Target: Phosphotransacetylase, from Actinomycetes bacterium.

Target sequence: MSSSWECADHGPVSALWSAVARPTGEAVRQLAGAPEGGVPLWSPLPLPGGWTLGGLGTATDPRTGVARATATAFGGPSPLGGPADLVVVAEEPGTGLGARVAGRPDVEPGDCAVGPPEAKVVAAGHLTALWRCDSADDRVAFVGEALGVWLWAVLWPPAAELVLLEHVELHDLRHDAHAQLDLPIGAPSPRLP

Starting minibinder: MDREERREKMERMRKLQEKYNYEDEKFSNEHHSLSFFDDRQLERYLELAEEEKDPENREKLLERFERLVEELSPEDAEEFREEKRRRLGR

Predicted complex (target, then binder):
Amino acid sequence: MSSSWECADHGPVSALWSAVARPTGEAVRQLAGAPEGGVPLWSPLPLPGGWTLGGLGTATDPRTGVARATATAFGGPSPLGGPADLVVVAEEPGTGLGARVAGRPDVEPGDCAVGPPEAKVVAAGHLTALWRCDSADDRVAFVGEALGVWLWAVLWPPAAELVLLEHVELHDLRHDAHAQLDLPIGAPSPRLP
Amino acid sequence: MDREERREKMERMRKLQEKYNYEDEKFSNEHHSLSFFDDRQLERYLELAEEEKDPENREKLLERFERLVEELSPEDAEEFREEKRRRLGR
């Protein structure tokens, strides 16, 4: 399934995302094999206990096939109990995918760095600071920079931020074949736009 | 906003990230067992516990707080336990 929107910096993009109604190891491998030069395809590895991959998405430049934005969606138990969701976004400036996932599509990620960062992750071996951004009331959103692009983490419900407050290592699935084999896949996520 | 402005905003966040990563290393050297981010994480657990209405969830938050506190020097651990008592009365 695909749709498109316009990247402010690059013009129209073709999104090949969502709705793998049930993401498979094959779908992960196909996205991971996309042309070089795209943005990362992030996953926390290891996943927290009981968490599974429930969605994948990419937005590509139709001229080159290069991914200008990706999203991965996960679901599992919140540390406080009950279901939780996480979406991790990698995006070139101007694509607007992370802000849409956060439920505030007009937010500029570069403006979120007010005061000190509120979390950190390790992204492909690089310590990455994250700042809280405006989001819809049913979620929390964080943004930082990794590998020259924006990195978003958005979590539902807001208390699921505890997942992010613990140490999180993000791996780029494009470059980690063993991780692709070990990634548990579960029910479809409702959170990808 | 044009492409250059968007890239400049990203570069600004990169520089802020470098600043806080340096401060984290400096903070850890001065405190031995406590990073800048660990300090913020402990504070956040207390804020969430203070707001939590469900007693079981509050205890889960405080268990996570104590797990981190137990890894600190005795001086730092006592400082955070005093803050917990101040906020929560216990």
């Amino acid at each position: 399934m695909s749709s498109s929107w316009e990247c402010a910096d690059h013009g129209p993009v073709s999104a090949l995302w969502s709705a793998v109604a049930r993401p498979t190891g094959e779908a992960v491998r196909q996205l991971a094999g996309a042309p070089e030069g795209g943005v990362p395809l992030w996953s926390p590895l290891p996943l927290p206990g009981g968490w599974t991959l429930g969605g994948l998405g990419t937005a590509t430049d139709p001229r080159t096939g290069v991914a200008r934005a990706t999203a991965t969606a996960f679901g599992g138990p919140s540390p406080l109990g009950g279901p939780a969701d996480l979406v991790v976004v990698a995006e070139e400036p101007g694509t607007g995918l992370g802000a849409r996932v956060a439920g505030r599509p007009d937010v500029e990620p570069g403006d979120c760095a007010v005061g000190p960062p509120e979390a950190k992750v390790v992204a492909a071996g690089h310590l990455t600071a994250l700042w809280r951004c405006d989001s819809a009331d049913d979620r929390v959103a964080f943004v930082g920079e990794a590998l020259g692009v924006w990195l978003w983490a958005v979590l539902w419900p807001p208390a699921a931020e505890l997942v992010l407050l613990e140490h999180v290592e993000l791996h780029d699935l494009r470059h980690d074949a063993h991780a692709q084999l070990d990634l548990p896949i579960g029910a479809p996520s409702p959170r990808l736009p | 906003m044009d492409r250059e402005e968007r890239r400049e905003k990203m570069e600004r966040m990169r520089k802020l990230q470098e600043k806080y990563n340096y401060e984290d290393e400096k903070f850890s050297n001065e405190h031995h067992s406590l990073s800048f981010f660990d300090d913020r994480q402990l504070e956040r657990y207390l804020e969430l516990a203070e707001e939590e209405k469900d007693p079981e969830n509050r205890e889960k938050l405080l268990e996570r707080f104590e797990r981190l506190v137990e890894e600190l020097s005795p001086e730092d651990a006592e400082e955070f336990r005093e803050e917990k008592r101040r906020r929560l009365g216990r």

Every structure, contact and outcome here is computed by a structure prediction model; none of it has been measured at the bench.

## R3I, L16A

This variant carries two helix 1 substitutions, R3I and L16A. With both in place, predicted binding to the target is about the same as for the baseline, which stays unchanged. R3 begins with a hydrogen bond to the backbone of the target's D9; I3 loses that and rests on the target's P93 instead. L16 touches the target's W131, and the smaller A16 still does. One plausible reading is that neither contact carries much weight, though a gain and a loss could also cancel.

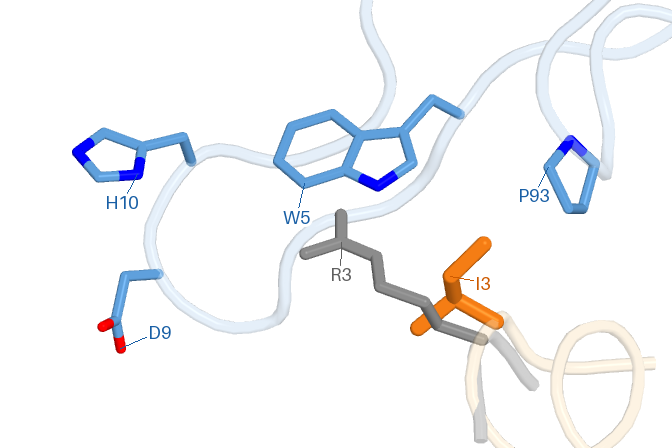
R3I beside target residues W5, D9, H10 and P93, with the old side chain in gray, the new one in orange and the target in blue. The close-ups each come from a single predicted structure, whose polar contacts are dashed; some don't hold up in repeat predictions, and the text doesn't count them.

## D24S, R44Y, N57Q

The substitutions are D24S in helix 1, R44Y in helix 2 and N57Q in helix 3. Together they leave the binder's predicted hold on the target looser than the baseline's, so the baseline stays. R44 forms a salt bridge with the target's E161, with the target's R132 also nearby. Y44 keeps only a hydrogen bond to E161, and losing the charge pair may be part of the cost. Q57 gains a hydrogen bond to the backbone of the target's L80, while S24 has little contact, as D24 did. The three effects can't be separated.

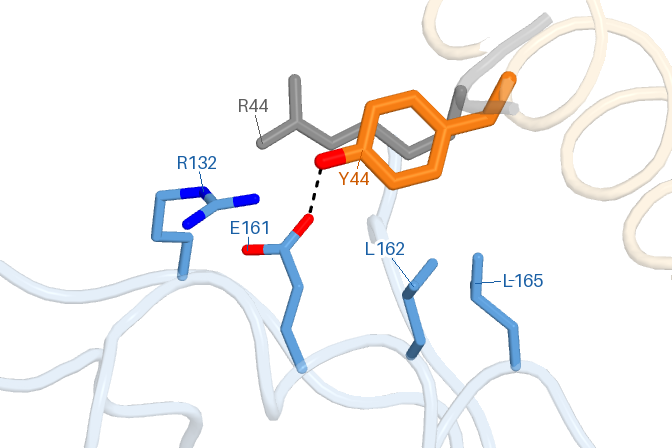
R44Y beside target residues R132, E161, L162 and L165.

## F37V, K60F

F37V is in helix 2 and K60F in helix 3. The interaction made by this variant is predicted to keep the strength of the baseline, which isn't replaced. F37 lies against the target's P117, A119 and K120; the smaller V37 keeps only a light touch on K120. K60 gives up a hydrogen bond to the backbone of the target's L80, and F60 covers P79 and L80 with its ring. The new aromatic contact may offset what is lost at position 37, but the pair doesn't prove it.

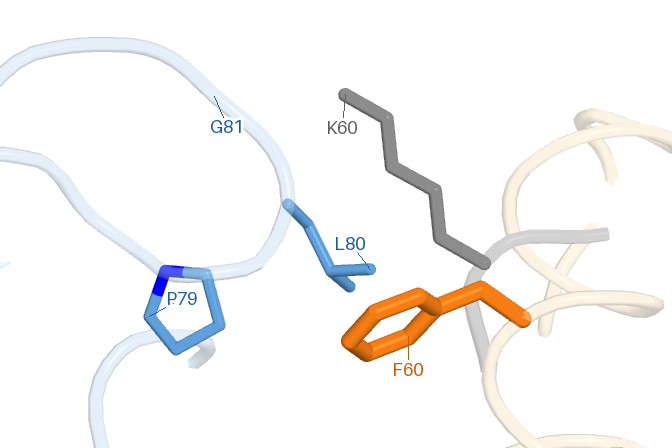
K60F beside target residues P79, L80 and G81.

## D24N, Q41K

Here D24N in helix 1 joins Q41K in helix 2. The pair is a predicted gain for binding, and the variant becomes the new baseline. D24 sits near the target's K120 and L127, and N24 keeps only a slight contact with L127. K41 repeats what Q41 does: it lies on the target's L165 and hydrogen-bonds to that residue's backbone. The listed contacts don't explain the improvement, and neither substitution can be given the credit alone.

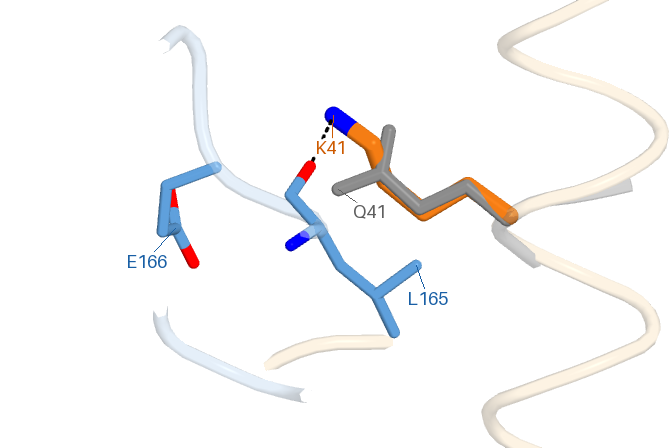
Q41K beside target residues L165 and E166.

## R3L, K41E, Y45F

This variant combines R3L in helix 1 with K41E and Y45F in helix 2. It is predicted to bind the target less strongly than the baseline, which is kept. K41 holds the target's L165 through side-chain contact and a hydrogen bond to its backbone; E41 leaves L165 for a salt bridge with the target's K120. F45 keeps L165 but loses Y45's contact with L162. L3 adds only a faint touch on P93. The lost grip around L165 and L162 may outweigh the new salt bridge.

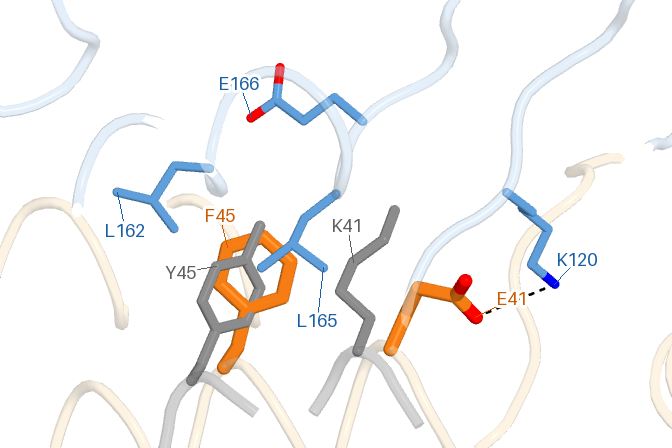
Y45F and K41E beside target residues K120, L162, L165 and E166.

## R14Q, L48M

R14Q is in helix 1 and L48M in helix 2. Within the binding region, the pair is predicted to favor binding to the target, and the variant becomes the new baseline. Q14 stays against the target's E145, as R14 did, but without the positive charge. L48 only grazes the target's E161 and L162, whereas M48 makes fuller contact with both. That extra nonpolar contact may help, though R14Q arrives at the same time and could contribute.

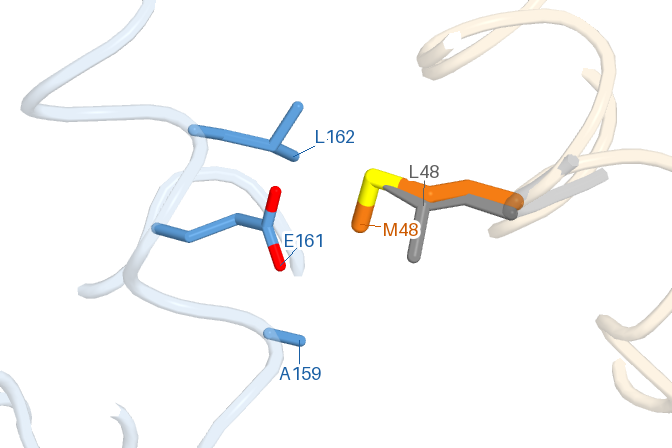
L48M beside target residues A159, E161 and L162.

## N24Y, L61V

The substitutions are N24Y in helix 1 and L61V in helix 3. With them in place, predicted binding to the target is weaker than for the baseline, which remains. N24 rests on the target's L127; Y24 reaches both L127 and K120. At position 61, leucine covers the target's L162, while the shorter valine touches L80 instead. Losing cover over L162 may matter, but the contacts of M13 and Q17 also rearrange, so the cause stays open.

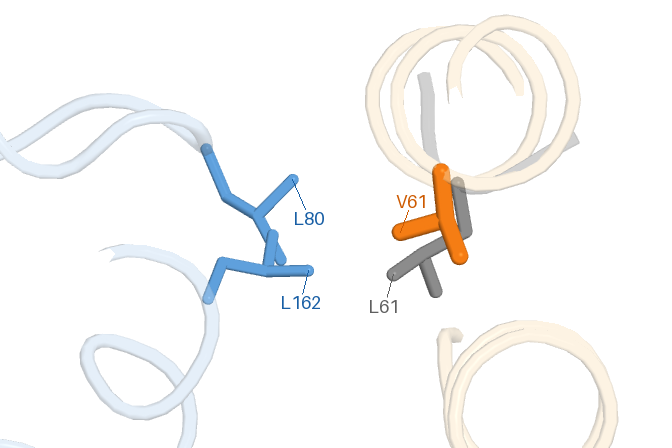
L61V beside target residues L80 and L162.

## K9Q, H31N

K9Q is in helix 1, and H31N is in the loop before helix 2. The pair leaves the predicted hold of the binder on the target as it was, and the baseline isn't replaced. K9 has a salt bridge with the target's D111 and lies along E108 and G110. Q9 keeps G110 and swaps the salt bridge for a hydrogen bond to D111. That polar link may be enough here. Position 31 has no steady target contact with either residue.

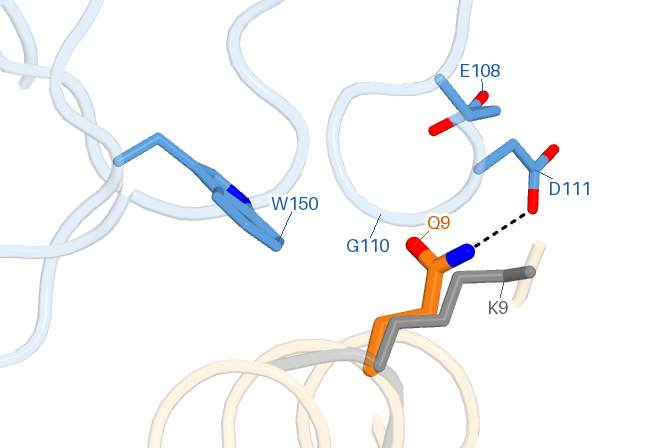
K9Q beside target residues E108, G110, D111 and W150.

## R6F, E52W

R6F in helix 1 is paired with E52W, in a loop near the target's L80. The interaction made by this variant is predicted to lose much of its strength against the baseline, which stays. R6 lies along the target's P93 and G94, while E52 has only a faint contact with L80. For the variant, the model settles on no reliable placement, so the new contacts can't be read. Two large aromatic residues replace charged ones, but which of them does the harm is unknown.

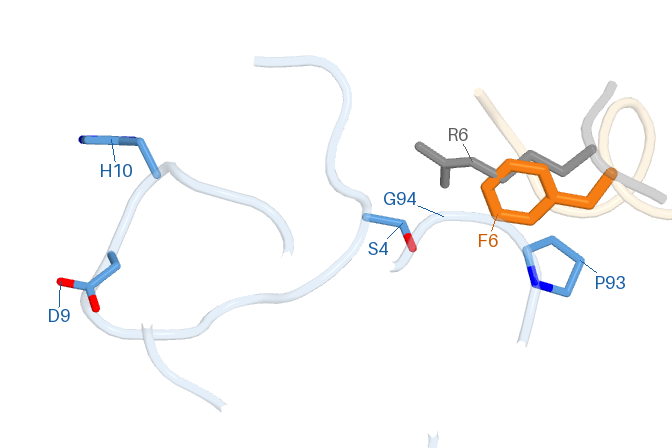
R6F beside target residues S4, D9, H10, P93 and G94.

## R12V, M48H

This variant has R12V in helix 1 and M48H in helix 2. The pair is a large predicted loss for binding, so the baseline is kept. R12 has a slight contact with the target's G110 and A113, and V12 has no steady one. M48 sits on the target's E161 and L162; H48 touches both and adds a hydrogen bond to E161. On contacts alone, position 48 looks no poorer, so the size of the drop isn't explained.

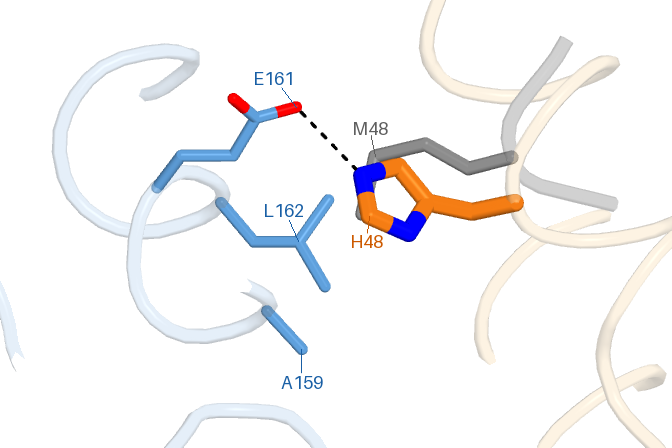
M48H beside target residues A159, E161 and L162.

## R3E, Y20T, N24E

All three substitutions, R3E, Y20T and N24E, are in helix 1. The variant is predicted to bind the target less strongly than the baseline, which stays in place. Y20 spreads over the target's P116, P117 and W131, and the much smaller T20 reaches only P117. E24 trades N24's contact with L127 for a salt bridge with K120. Position 3 has no steady contact before or after. The lost aromatic surface at position 20 is a likely contributor, though the other changes may share the blame.

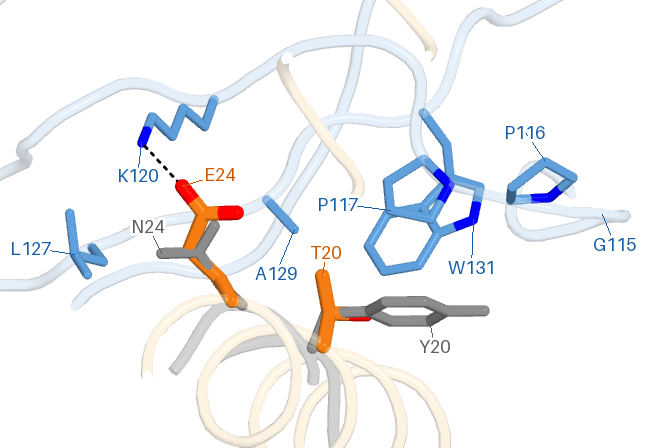
Y20T and N24E beside target residues G115, P116, P117, K120, L127, A129 and W131.

## L16D, R44H

L16D is in helix 1 and R44H in helix 2. Within the binding region, the pair is predicted to disfavor binding strongly, and the baseline is unchanged. L16 and D16 both touch the target's W131, but aspartate brings a charge to a place where leucine offered a nonpolar side chain. R44 loses its salt bridge with the target's E161, and H44 keeps a hydrogen bond there along with contact to L165. Either change could hurt; the variant doesn't separate them.

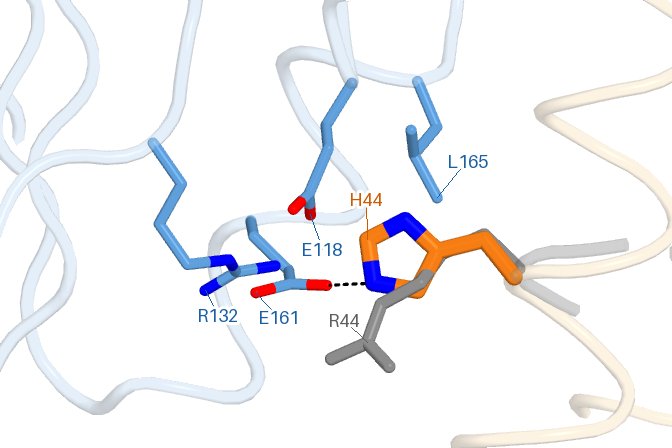
R44H beside target residues E118, R132, E161 and L165.

## Q17A, Y20F

Both substitutions, Q17A and Y20F, are in helix 1. With them in place, predicted binding to the target is far weaker than for the baseline, which is retained. Q17 lies on the target's T128 and A129 and hydrogen-bonds to the backbone of A129; A17 can't make that side-chain bond and only grazes E145. The whole pose also shifts: F20 leaves P116, P117 and W131 for A113, E145 and W150. Losing Q17's polar anchor may contribute, but the two substitutions remain entangled.

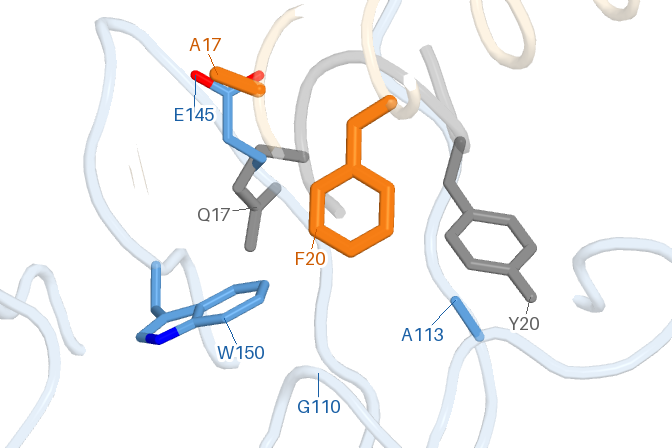
Y20F and Q17A beside target residues G110, A113, E145 and W150, with the old binder laid onto the new pose.

## R12K, E18R, S33G

R12K and E18R are in helix 1, and S33G is in the loop before helix 2. The three leave the predicted hold of the binder on the target tighter than the baseline's, and the variant becomes the new baseline. R12 has only a light contact with the target's G110 and A113, and K12 has no steady one. Positions 18 and 33 don't touch the target steadily before or after. The contacts therefore don't explain the gain, and no single substitution can claim it.

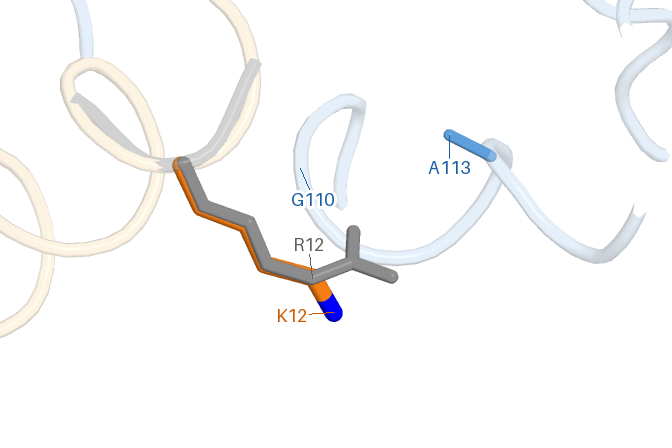
R12K beside target residues G110 and A113.

## M13K, F36R

M13K is in helix 1 and F36R in helix 2. The interaction made by this variant is predicted to lose much of its strength against the baseline, which stays. M13 touches the target's W131, G144, E145 and W150; K13 keeps only the two tryptophans. F36 covers the target's P117, while R36 finds no steady contact. Both swaps put a positive charge where a nonpolar side chain had been, which is a plausible reason for the loss, without showing which matters more.

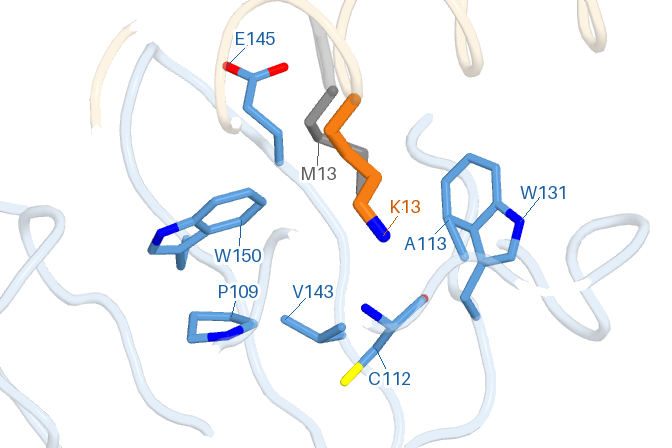
M13K beside target residues P109, C112, A113, W131, V143, E145 and W150.

## R3F, M13Q, L61F

R3F and M13Q are in helix 1, with L61F in helix 3. The trio is a predicted loss for binding, and the baseline remains. Q13 keeps the target's E145 and W150 but drops M13's contact with W131 and G144. F61 covers L80 as well as L162, yet that wider contact doesn't rescue the variant. R3 touches E6 and A8 lightly, and F3 has no steady contact. Less nonpolar cover at position 13 may contribute. N21 also loses its contacts with L127.

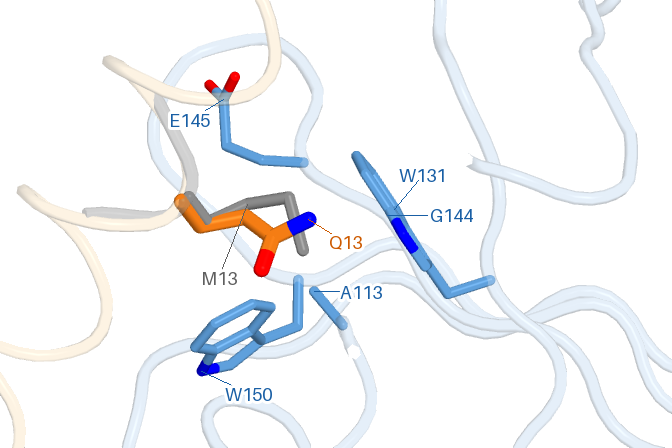
M13Q beside target residues A113, W131, G144, E145 and W150.

## N21V, F37W, K41W

N21V is in helix 1, while F37W and K41W are in helix 2. The variant is predicted to bind the target far less strongly than the baseline, which is kept. N21 hydrogen-bonds to the backbone of the target's L127; V21 still touches L127 but can't make that side-chain bond. W37 keeps P117 and adds P116, but gives up A119, K120, L127 and A129, and W41 loses L165. The pose shifts, so the added bulk may fit poorly, but the damage can't be divided among the three.

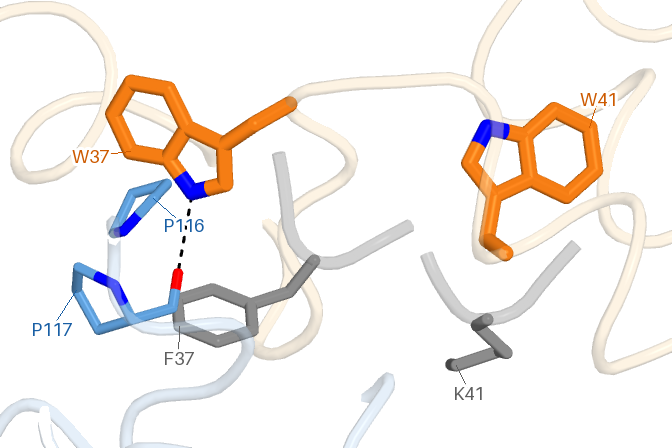
F37W and K41W beside target residues P116 and P117, with the old binder laid onto the new pose.

## M13V, Q17Y, R44Y

The substitutions are M13V and Q17Y in helix 1 and R44Y in helix 2. Within the binding region, the three are predicted to disfavor binding strongly, and the baseline stands. M13 covers W131 and W150, Q17 hydrogen-bonds to the backbone of A129, and R44 pairs with E161, all on the target. The model gives no trustworthy placement for the variant, so the replacements' contacts can't be judged. Three interface positions change at once, and none can be singled out.

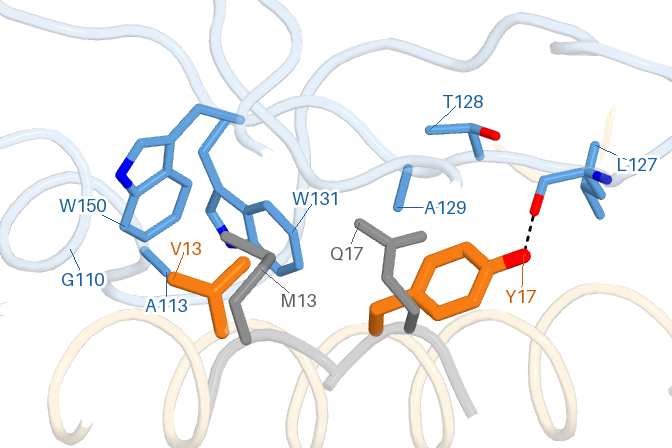
Q17Y and M13V beside target residues G110, A113, L127, T128, A129, W131 and W150.

## The final design

The best design overall is the last baseline, carrying D24N, Q41K, R14Q, L48M, R12K, E18R and S33G. Its predicted binding is far stronger than the starting design's, and its modelled interface is confident.

Final sequence: MDREERREKMEKMQKLQRKYNYENEKFSNEHHGLSFFDDRKLERYLEMAEEEKDPENREKLLERFERLVEELSPEDAEEFREEKRRRLGR

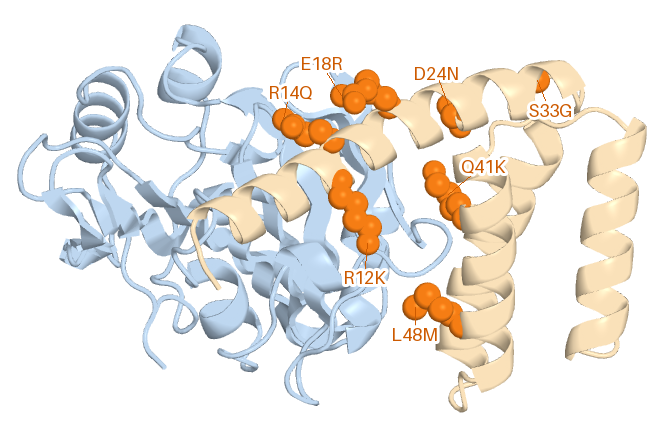
The whole final complex, with the target in pale blue, the binder in pale orange, and the side chains that differ from the start as orange spheres.

## What this target wants from a binder

The predictions favor a helix 1 that lays nonpolar and aromatic side chains over the target's W131, W150, P116 and P117. M13 and Y20 do this, and every variant that changes either is predicted to do worse, though always alongside other substitutions. Positions 17 and 21 suit polar side chains: Q17 hydrogen-bonds to the backbone of A129, and N21 to that of L127. Position 16 tolerates alanine, while aspartate appears only in a variant with a large predicted loss.

In helix 2, an arginine at position 44 is favored for its salt bridge with E161; tyrosine and histidine appear only in variants predicted to do worse. K41 and Y45 suit the patch around L165 and L162, and methionine at 48 appears in an improved variant. F36 and F37 cover P117, although valine at 37 is tolerated in one pairing. In helix 3, leucine at 61 is predicted to do better than the variants with valine or phenylalanine.

What the predictions advise against is charge in the nonpolar patches, loss of helix 1's hydrogen bonds to the target's backbone, and several bulky replacements at once. Positions 3 and 9 look more forgiving, at least toward isoleucine and glutamine respectively. Some gains, such as the one with R12K, E18R and S33G, come without a visible contact to explain them, so they are better kept as observations than turned into rules.